The target is the Holliday junction DNA helicase RuvB C-terminal domain-containing protein from bacteria.

Target sequence: NNEELALILQKAALKLNKNCEEKAALEIAKRSRSTPRIALRLLKRVRDFADVNDEENISLVRAYEALNSLGVNERGFDSMDLRYLELLTSAKGKAMGLASIAAALSEDENTVEDVIEPYLLANGYIERTAKGRIAS

Starting minibinder: DRRRFKRIAIRYLIQGVREALESDDVDEALDALFDLFFILFDDDDDDFFDDDDEVDQLFDKVYELWKSKQ

A model of the two together, with the target as the first chain:
Amino acid sequence: NNEELALILQKAALKLNKNCEEKAALEIAKRSRSTPRIALRLLKRVRDFADVNDEENISLVRAYEALNSLGVNERGFDSMDLRYLELLTSAKGKAMGLASIAAALSEDENTVEDVIEPYLLANGYIERTAKGRIAS
Amino acid sequence: DRRRFKRIAIRYLIQGVREALESDDVDEALDALFDLFFILFDDDDDDFFDDDDEVDQLFDKVYELWKSKQ
């Protein structure tokens, strides 16, 4: 299953001289549809992307960015999703309110709530709580 | 020559995975398997990707061994 494959990916990342965060490994596994050959290929490509940015860790944000970049030729991808996730990741588990997020992104609250957030919610990258939005 | 050396390395790594499986050494089997997959993916100039069923079967065997020890 994806959880077992993610554990294998974390072990494999060490061979590539990277520390792959648990959530990042799980995302790679999900994108590979539990196919180990595909997962290892994607991991190596994500490692290449991390190397271009001089990073030793593969974070969820970086993995998401790398995987979407690899898929750009099939469909367009909006960098606003990455900026959104980076805001919540830097909050380190503290909730951020919709107004604060919208201001940080220089977007209308309606755009954030109705256009950007649905994809992130559906895929489990964020949660809406009584105190605001948090990274999952 | 480069393709010949890569082919020799792949054969050697395949044998290494088999030997680790025979000795039930899951850590060694995983290590050799990762080296095998990463050498298979390492060459931008070759288009020999992903058509060796033996490599996929070796992964399945190592994966089963790893699961049995969890």
């Amino acid at each position: 299953n994806n959880e077992e494959l993610a554990l294998i990916l974390q072990k494999a990342a060490l061979k590539l001289n990277k520390n792959c965060e648990e959530k990042a490994a799980l995302e790679i596994a999900k994108r590979s549809r539990s196919t180990p050959r595909i997962a290892l290929r994607l991991l190596k490509r994500v490692r290449d992307f991390a190397d271009v940015n001089d990073e030793e860790n593969i974070s969820l944000v970086r993995a998401y960015e790398a995987l979407n970049s690899l898929g750009v030729n099939e469909r367009g991808f909006d960098s606003m999703d990455l900026r959104y996730l980076e805001l919540l990741t830097s909050a380190k588990g503290k909730a951020m309110g919709l107004a604060s997020i919208a201001a940080a992104l220089s977007e209308d609250e309606n755009t954030v709530e109705d256009v950007i957030e649905p994809y992130l919610l559906a895929n489990g990258y964020i949660e809406r709580t009584a105190k605001g939005r948090i990274a999952s | 020559d480069r393709r010949r050396f890569k082919r020799i390395a792949i054969r050697y790594l395949i044998q290494g995975v088999r030997e680790a499986l025979e000795s039930d050494d899951v850590d060694e089997a995983l290590d050799a398997l990762f080296d095998l997959f990463f050498i298979l993916f390492d060459d931008d100039d070759d288009d020999f990707f992903d058509d060796d069923d033996e490599v996929d079967q070796l992964f399945d065997k190592v994966y089963e061994l790893w699961k049995s020890k969890q």

None of these binders has been made or assayed, so every structure and binding effect is a prediction.

The first mutant is F41E, in the binder's second helix, where Phe41 rests against target Leu40 and Arg41. Relative to the starting design, it is likely neutral for binding and is not kept. Glu41 leaves Leu40 but forms salt bridges with target Arg37 and Arg41, so charge pairing may offset the lost hydrophobic contact.

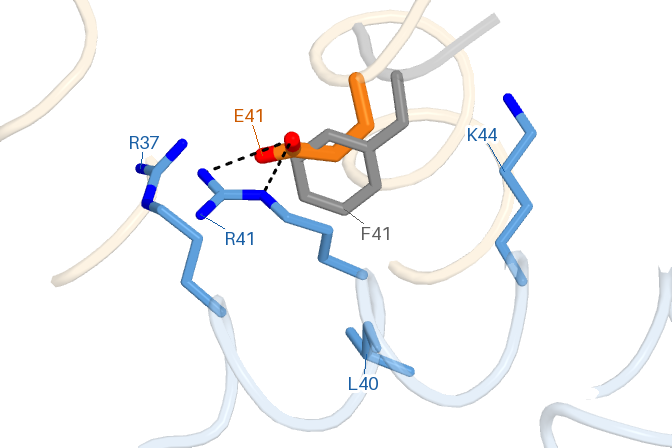
F41E beside target Arg37, Leu40, Arg41 and Lys44, with the old side chain gray, the new one orange and target residues blue. These views use one predicted model apiece and draw its polar contacts as dashes; only those that persist from model to model count as bonds in the text.

F38N and D42E change two second-helix residues: Phe38 lies against target Leu16 and Lys44, and Asp42 pairs with that lysine. Following these substitutions, the complex shows impaired predicted binding. No reliable placement emerges. A small, polar asparagine may cover Leu16 poorly, though the two changes are not separated.

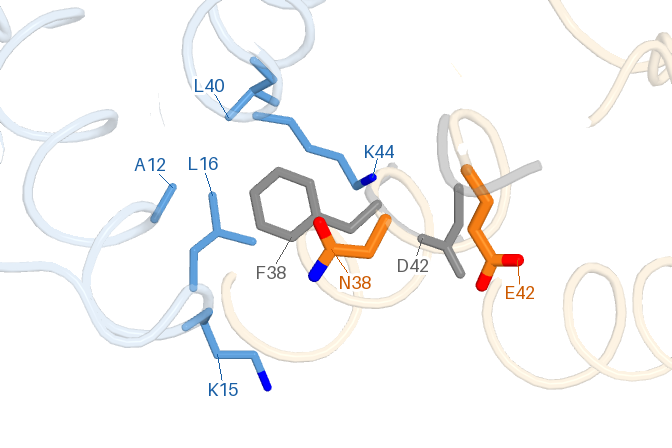
F38N and D42E laid onto the earlier pose, near target Leu16, Leu40 and Lys44.

L30Y, D31E, F38E and F41W come together on the second helix. Binder Leu30 grazes target Lys11, Asp31 pairs with Lys15, Phe38 covers Leu16 and Lys44, and Phe41 meets Leu40 and Arg41. In this model, the substitutions appear to leave the binder far worse at binding. Its position becomes uncertain; placing a charge beside target Leu16 is one plausible cause.

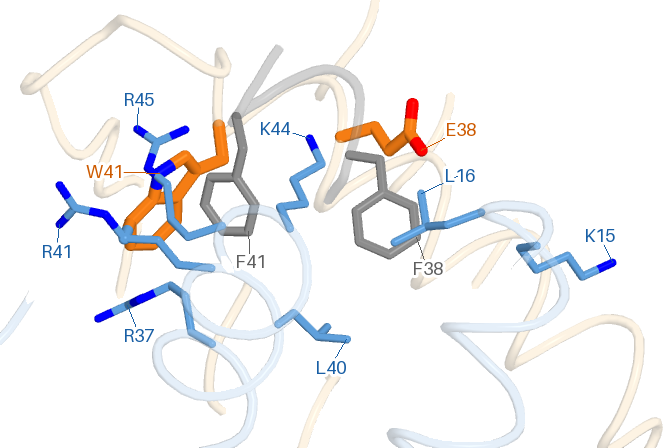
F41W and F38E near target Leu16, Leu40, Arg41 and Lys44.

F34W and W66K alter two aromatic residues. Phe34, on the second helix, sits among target Ile8, Lys11, Ala12, Lys15 and Leu40, while Trp66, on the third, covers Glu4, Leu7 and Ile8. The mutant is predicted to perform far worse than the starting design, with no dependable binding geometry. Tryptophan may crowd the site around Ala12, and lysine lacks a broad face to cover Leu7 and Ile8.

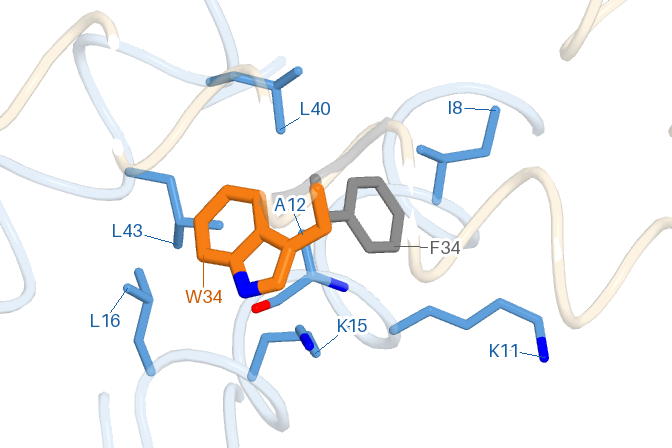
F34W laid onto the earlier pose, among target Ile8, Lys11, Ala12, Lys15 and Leu40.

D42E and F59I lengthen the binder's partner for target Lys44 and replace the third-helix ring that touches target Pro36 and Leu40. Predicted affinity is diminished versus the starting design. Glu42 makes no lasting contact, Ile59 meets target Arg37 instead, and binder Tyr63 loses its hydrogen bond to Glu4. Some packing is gained elsewhere, but apparently too little to compensate.

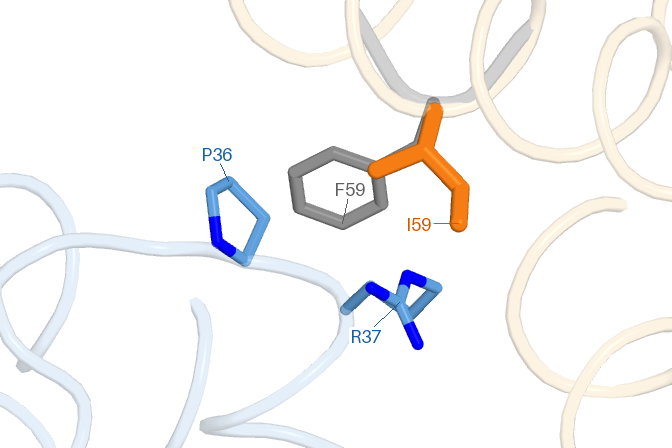
F59I near target Pro36 and Arg37, with the old binder laid onto the new pose.

D50Q removes a third-helix charge that has no regular partner on the target. It is likely neutral for binding and is set aside. Gln50 only brushes target Arg37, suggesting a peripheral position.

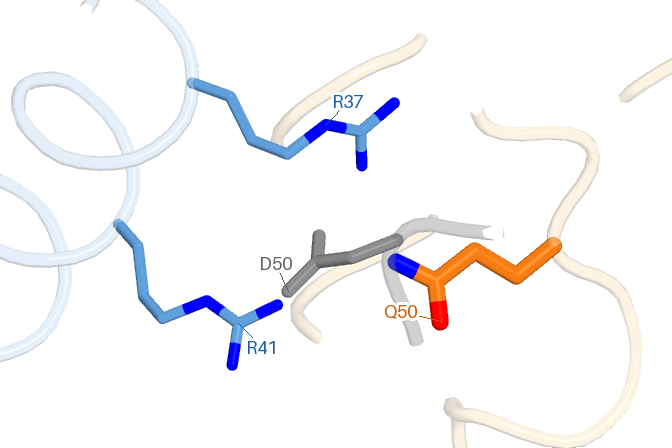
D50Q near target Arg37 and Arg41, with the old binder laid onto the new pose.

F49D replaces a third-helix phenylalanine that makes no consistent target contact. The modelled complex shows essentially unchanged binding, and the starting design stays. Asp49 finds no partner either, which probably explains why so large a chemical change matters so little.

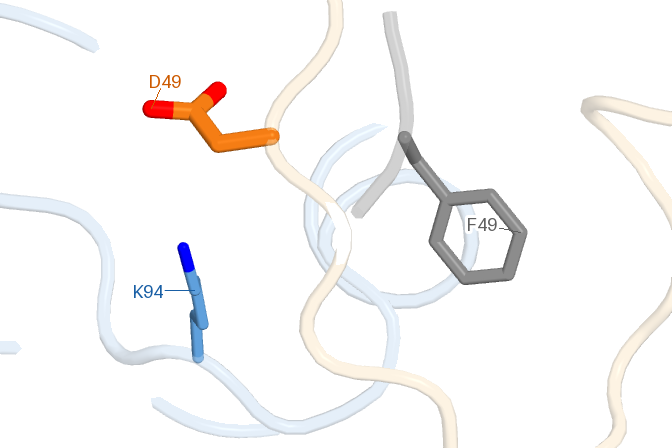
F49D and target Lys94, with the old binder laid onto the new pose.

F37L, F38Y, F41H and D50E include three second-helix rings. Phe37 touches target Arg37 and Leu40, Phe38 touches Leu16 and Lys44, and Phe41 touches Leu40 and Arg41; binder Asp50 is unengaged. In this model, the binder appears far worse at binding. It has no well-defined placement, perhaps because much of the hydrophobic surface around target Leu40 changes at once.

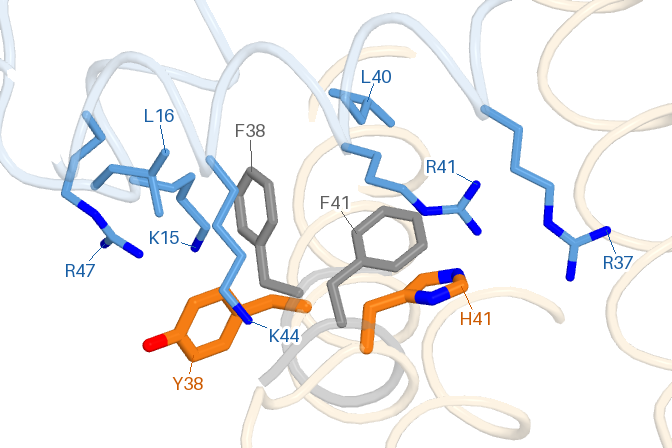
F41H and F38Y near target Leu16, Leu40, Arg41 and Lys44.

L30F enlarges the second-helix residue that only skims target Lys11. The mutant is predicted to perform better than the starting design and becomes the best design so far. Phe30 lies against target Ile8 and Lys11, while binder Phe59 gains contact with Ile8 and Tyr63 with Glu4. The ring probably fills space that leucine leaves open, extending the hydrophobic cover over Ile8.

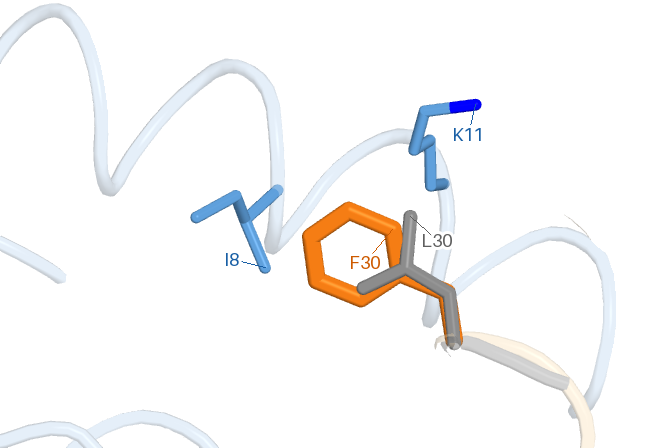
L30F beside target Ile8 and Lys11.

On this Phe30 background, D35W and F37L replace the second-helix aspartate paired with target Lys15 and the ring against target Arg37 and Leu40. Predicted affinity falls far below that of the best design so far. The binding geometry is unresolved. Tryptophan cannot form the salt bridge and leucine offers arginine no flat face, so either could contribute.

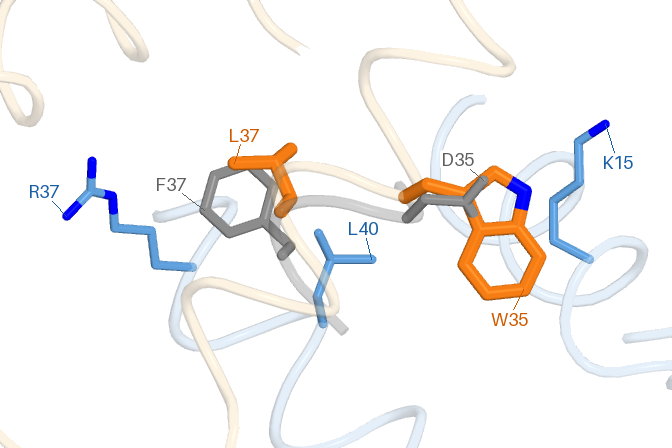
F37L and D35W near target Lys15, Arg37 and Leu40.

D35S, F37Y, V55D and F59E span the second and third helices. Binder Asp35 pairs with target Lys15, Phe37 meets Arg37 and Leu40, Val55 grazes Arg37, and Phe59 covers Ile8 and Pro36. The combination is likely very detrimental to binding. No trustworthy complex results. Losing a salt bridge and putting a carboxylate against nonpolar Ile8 and Pro36 are both plausible costs.

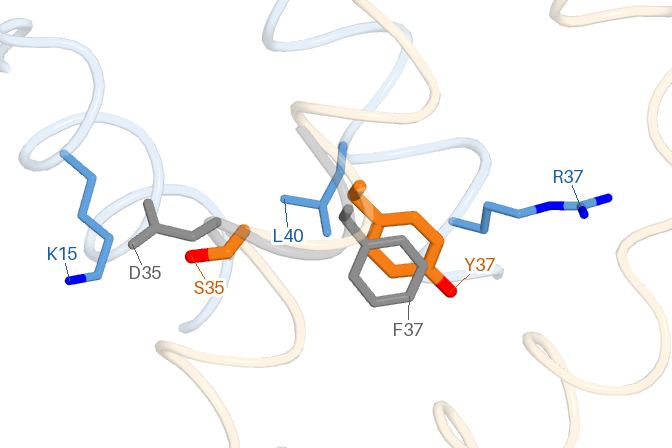
F37Y and D35S near target Lys15, Arg37 and Leu40.

V26A trims a second-helix valine with no sustained target contact. Following this substitution, the complex shows impaired predicted binding. Ala26 also stays clear of the target, but binder Trp66 loses contact with target Glu4 and Ile8, even as binder Lys67 gains a salt bridge to Glu4. The effect looks indirect: valine may help hold the binder's helices in position.

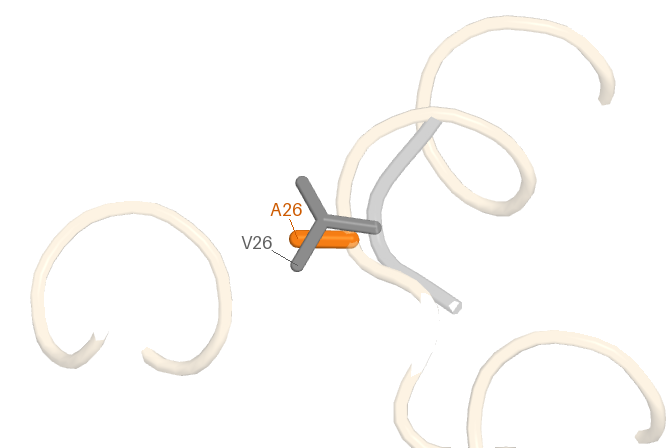
V26A with the old binder laid onto the new pose, and no target residue close enough to draw.

D35N, F38Q, L40Q and D52E come next. Binder Asp35 pairs with target Lys15, and Phe38 now contacts target Lys15, Leu16, Leu40 and Lys44. The binder's own Leu40 has no regular target contact, and its third-helix Asp52 just reaches target Arg37. In this model, the mutant appears far worse at binding and cannot be placed reliably. Exchanging a charge and a hydrophobic ring for amides may undermine the contacts around target Lys15 and Leu16.

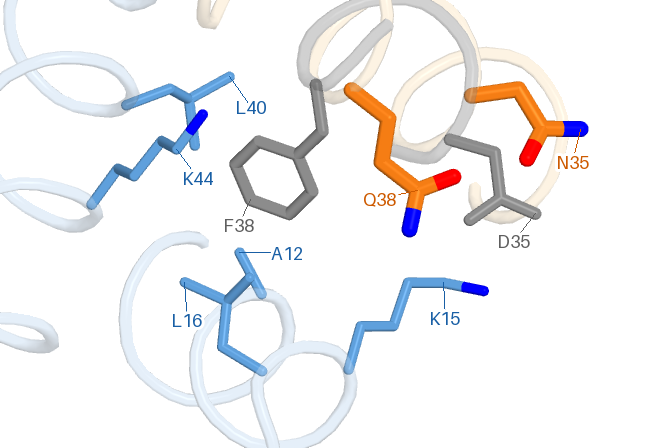
F38Q and D35N near target Lys15, Leu16, Leu40 and Lys44.

F30M and F41D remove two second-helix rings. Phe30 covers target Ile8 and Lys11, and Phe41 now touches Arg37, Leu40, Arg41 and Lys44. The mutant is predicted to perform worse than the best design so far. Met30 keeps only Lys11, Asp41 pairs with target Arg41 and Arg45, and binder Trp66 slips off Glu4 and Ile8. Since an acid at position 41 is tolerated in F41E, uncovering Ile8 may be the greater cost, although aspartate's shorter reach could also matter.

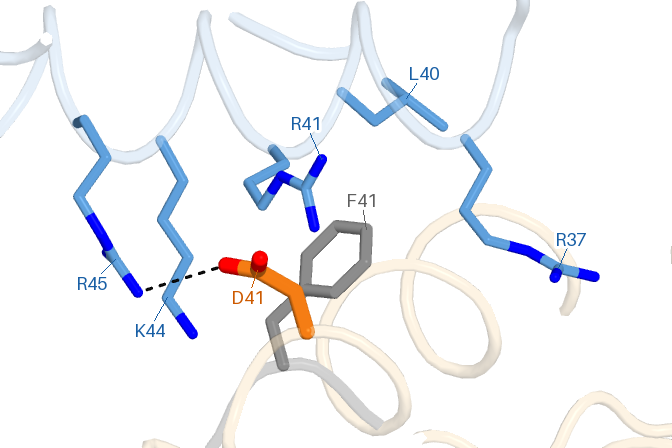
F41D among target Arg37, Leu40, Arg41, Lys44 and Arg45.

F37Y, D52L, D53A and K67R change one second-helix and three third-helix residues. Binder Phe37 rests on target Arg37 and Leu40, Asp52 grazes Arg37, Asp53 has no stable partner, and Lys67 grazes Glu4. Predicted affinity improves over the best design so far, and all four are carried forward.

Tyr37 keeps the old ring's contacts, Leu52 lies along target Arg37, Ala53 stays unengaged, and Arg67 forms a salt bridge with target Glu4. Backbone-mediated hydrogen bonds also link binder Phe38 to target Lys44 and binder Tyr63 to target Asn1, though Phe30 leaves Lys11. Added packing and charge pairing may both help, but no substitution is isolated. Tyr37 is evidently acceptable here, so the earlier F37Y mutant probably suffers from its other changes.

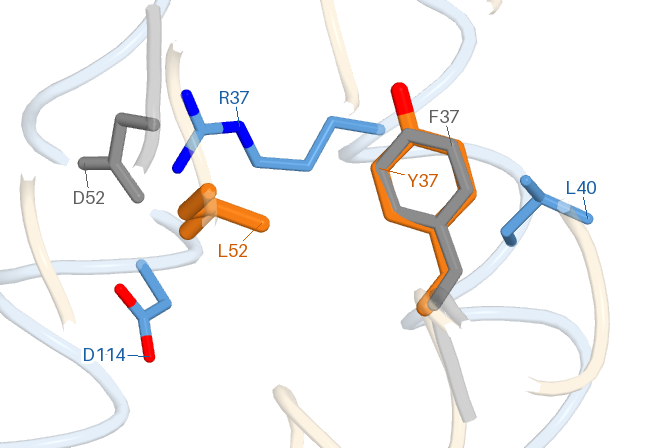
F37Y and D52L near target Arg37 and Leu40, with the old binder laid onto the new pose.

D31S and R67K alter the binder's salt bridges to target Lys15 and Glu4, respectively. The pair is likely neutral for binding relative to the best design so far and is not kept. Ser31 hydrogen-bonds to Lys15, Lys67 touches Glu4 without a salt bridge, and binder Asp27 loses its pairing with target Lys11. These exposed charge pairs appear dispensable, perhaps because water competes for them.

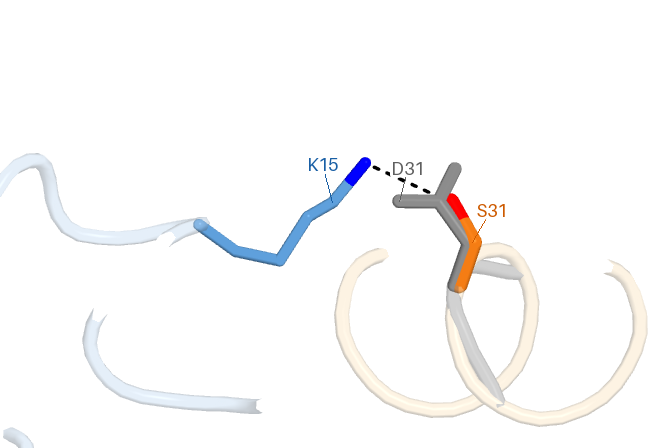
D31S beside target Lys15.

F34N and Y63F change the second-helix ring among target Ile8, Lys11, Ala12, Lys15 and Leu40, and the third-helix tyrosine that covers Glu4 and Ile8 and hydrogen-bonds to Glu4 and the Asn1 backbone. The modelled complex shows severely impaired binding, with no settled arrangement. Asparagine probably underfills a largely nonpolar site, while phenylalanine lacks tyrosine's hydrogen-bonding hydroxyl; their shares of the loss are unknown.

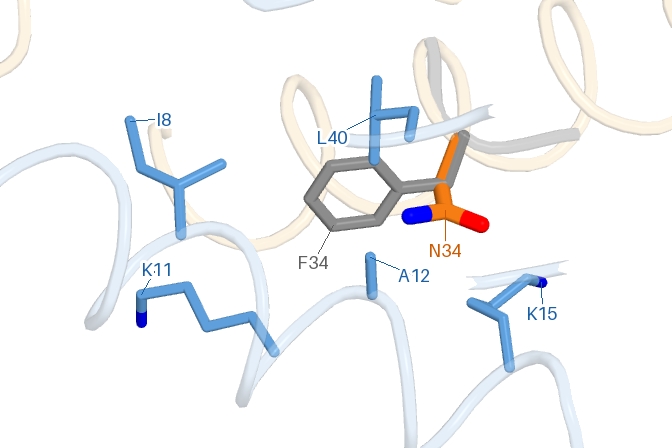
F34N laid onto the earlier pose, among target Ile8, Lys11, Ala12, Lys15 and Leu40.

D31S and F49E replace the binder aspartate paired with target Lys15 and the unengaged third-helix phenylalanine. In this model, they appear to leave the binder better at binding, and both are kept. Ser31 again hydrogen-bonds to Lys15, the link from binder Asp27 to target Lys11 again disappears, and Glu49 forms a salt bridge with target Arg37. Glutamate may reach a partner that the shorter aspartate of F49D misses, but the backgrounds differ and F49E is not tried alone.

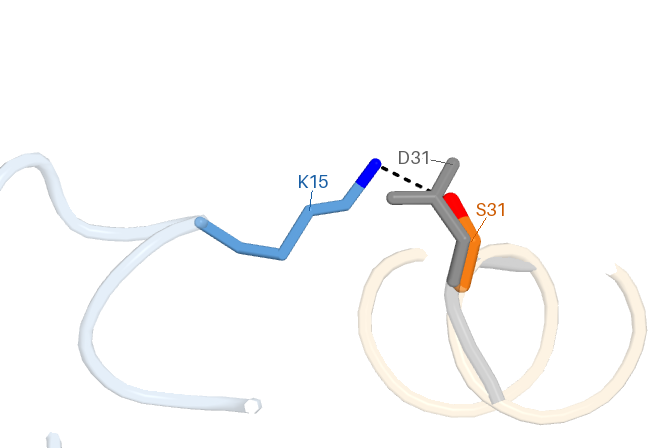
D31S next to target Lys15.

E22A removes a first-helix charge with no persistent target contact. The mutant is predicted to perform on par with the best design so far and is not adopted. Ala22 likewise lies away from the interface, leaving it little opportunity to matter.

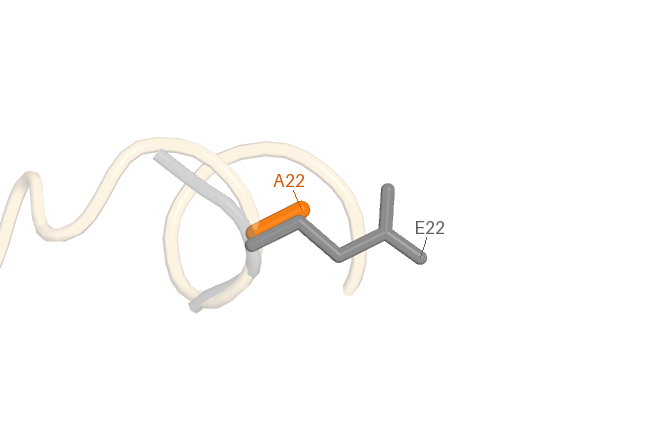
E22A, with no target residue close enough to draw.

The best design overall carries L30F, D31S, F37Y, F49E, D52L, D53A and K67R. It is predicted to bind far better than the starting design, through a confidently modelled interface.

Final sequence: DRRRFKRIAIRYLIQGVREALESDDVDEAFSALFDLYFILFDDDDDDFEDDLAEVDQLFDKVYELWRSKQ

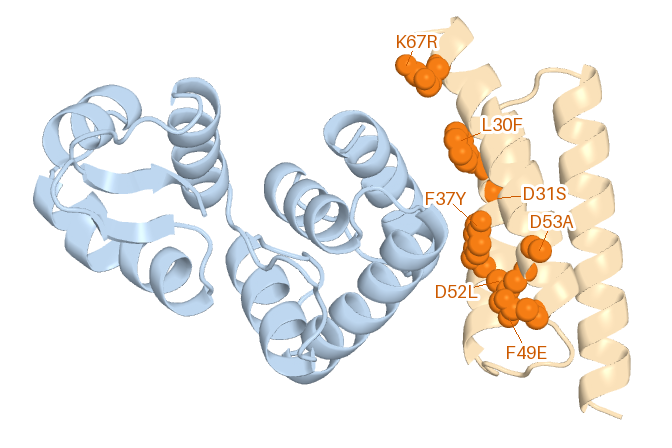
The whole final complex, with the target pale blue, the binder pale orange and side chains that differ from the start as orange spheres.

The predictions favor an aromatic face, supplied by the binder's second and third helices, over the target's nonpolar patch. Binder Phe30, Phe34, Phe59, Tyr63 and Trp66 surround target Ile8, while Phe34, Tyr37, Phe38 and Phe41 cover target Leu40, with Phe38 also reaching Leu16. Phenylalanine at position 30 is the only substitution that gives a predicted gain by itself. Position 37 accepts phenylalanine or tyrosine, and position 41 tolerates glutamate, which can reach the neighboring arginines.

Around this face, the predictions favor polar groups that complement the mostly basic rim. Binder Asp35 and Ser31 meet target Lys15, Asp42 meets Lys44, the loop residue Asp44 meets Arg41, and Glu49 and Asp56 meet Arg37, against which Leu52 also rests. The target's acidic Glu4 takes a hydrogen bond from binder Tyr63 and a salt bridge from Arg67, although lysine also serves at position 67.

The predictions argue against shrinking binder Val26, even though it lies outside the interface. Less firmly, because the substitutions come in groups, they disfavor replacing Phe34, Phe38, Phe59 or Trp66, putting leucine at position 37, removing the charge of Asp35, lengthening Asp42 or dropping the hydroxyl of Tyr63.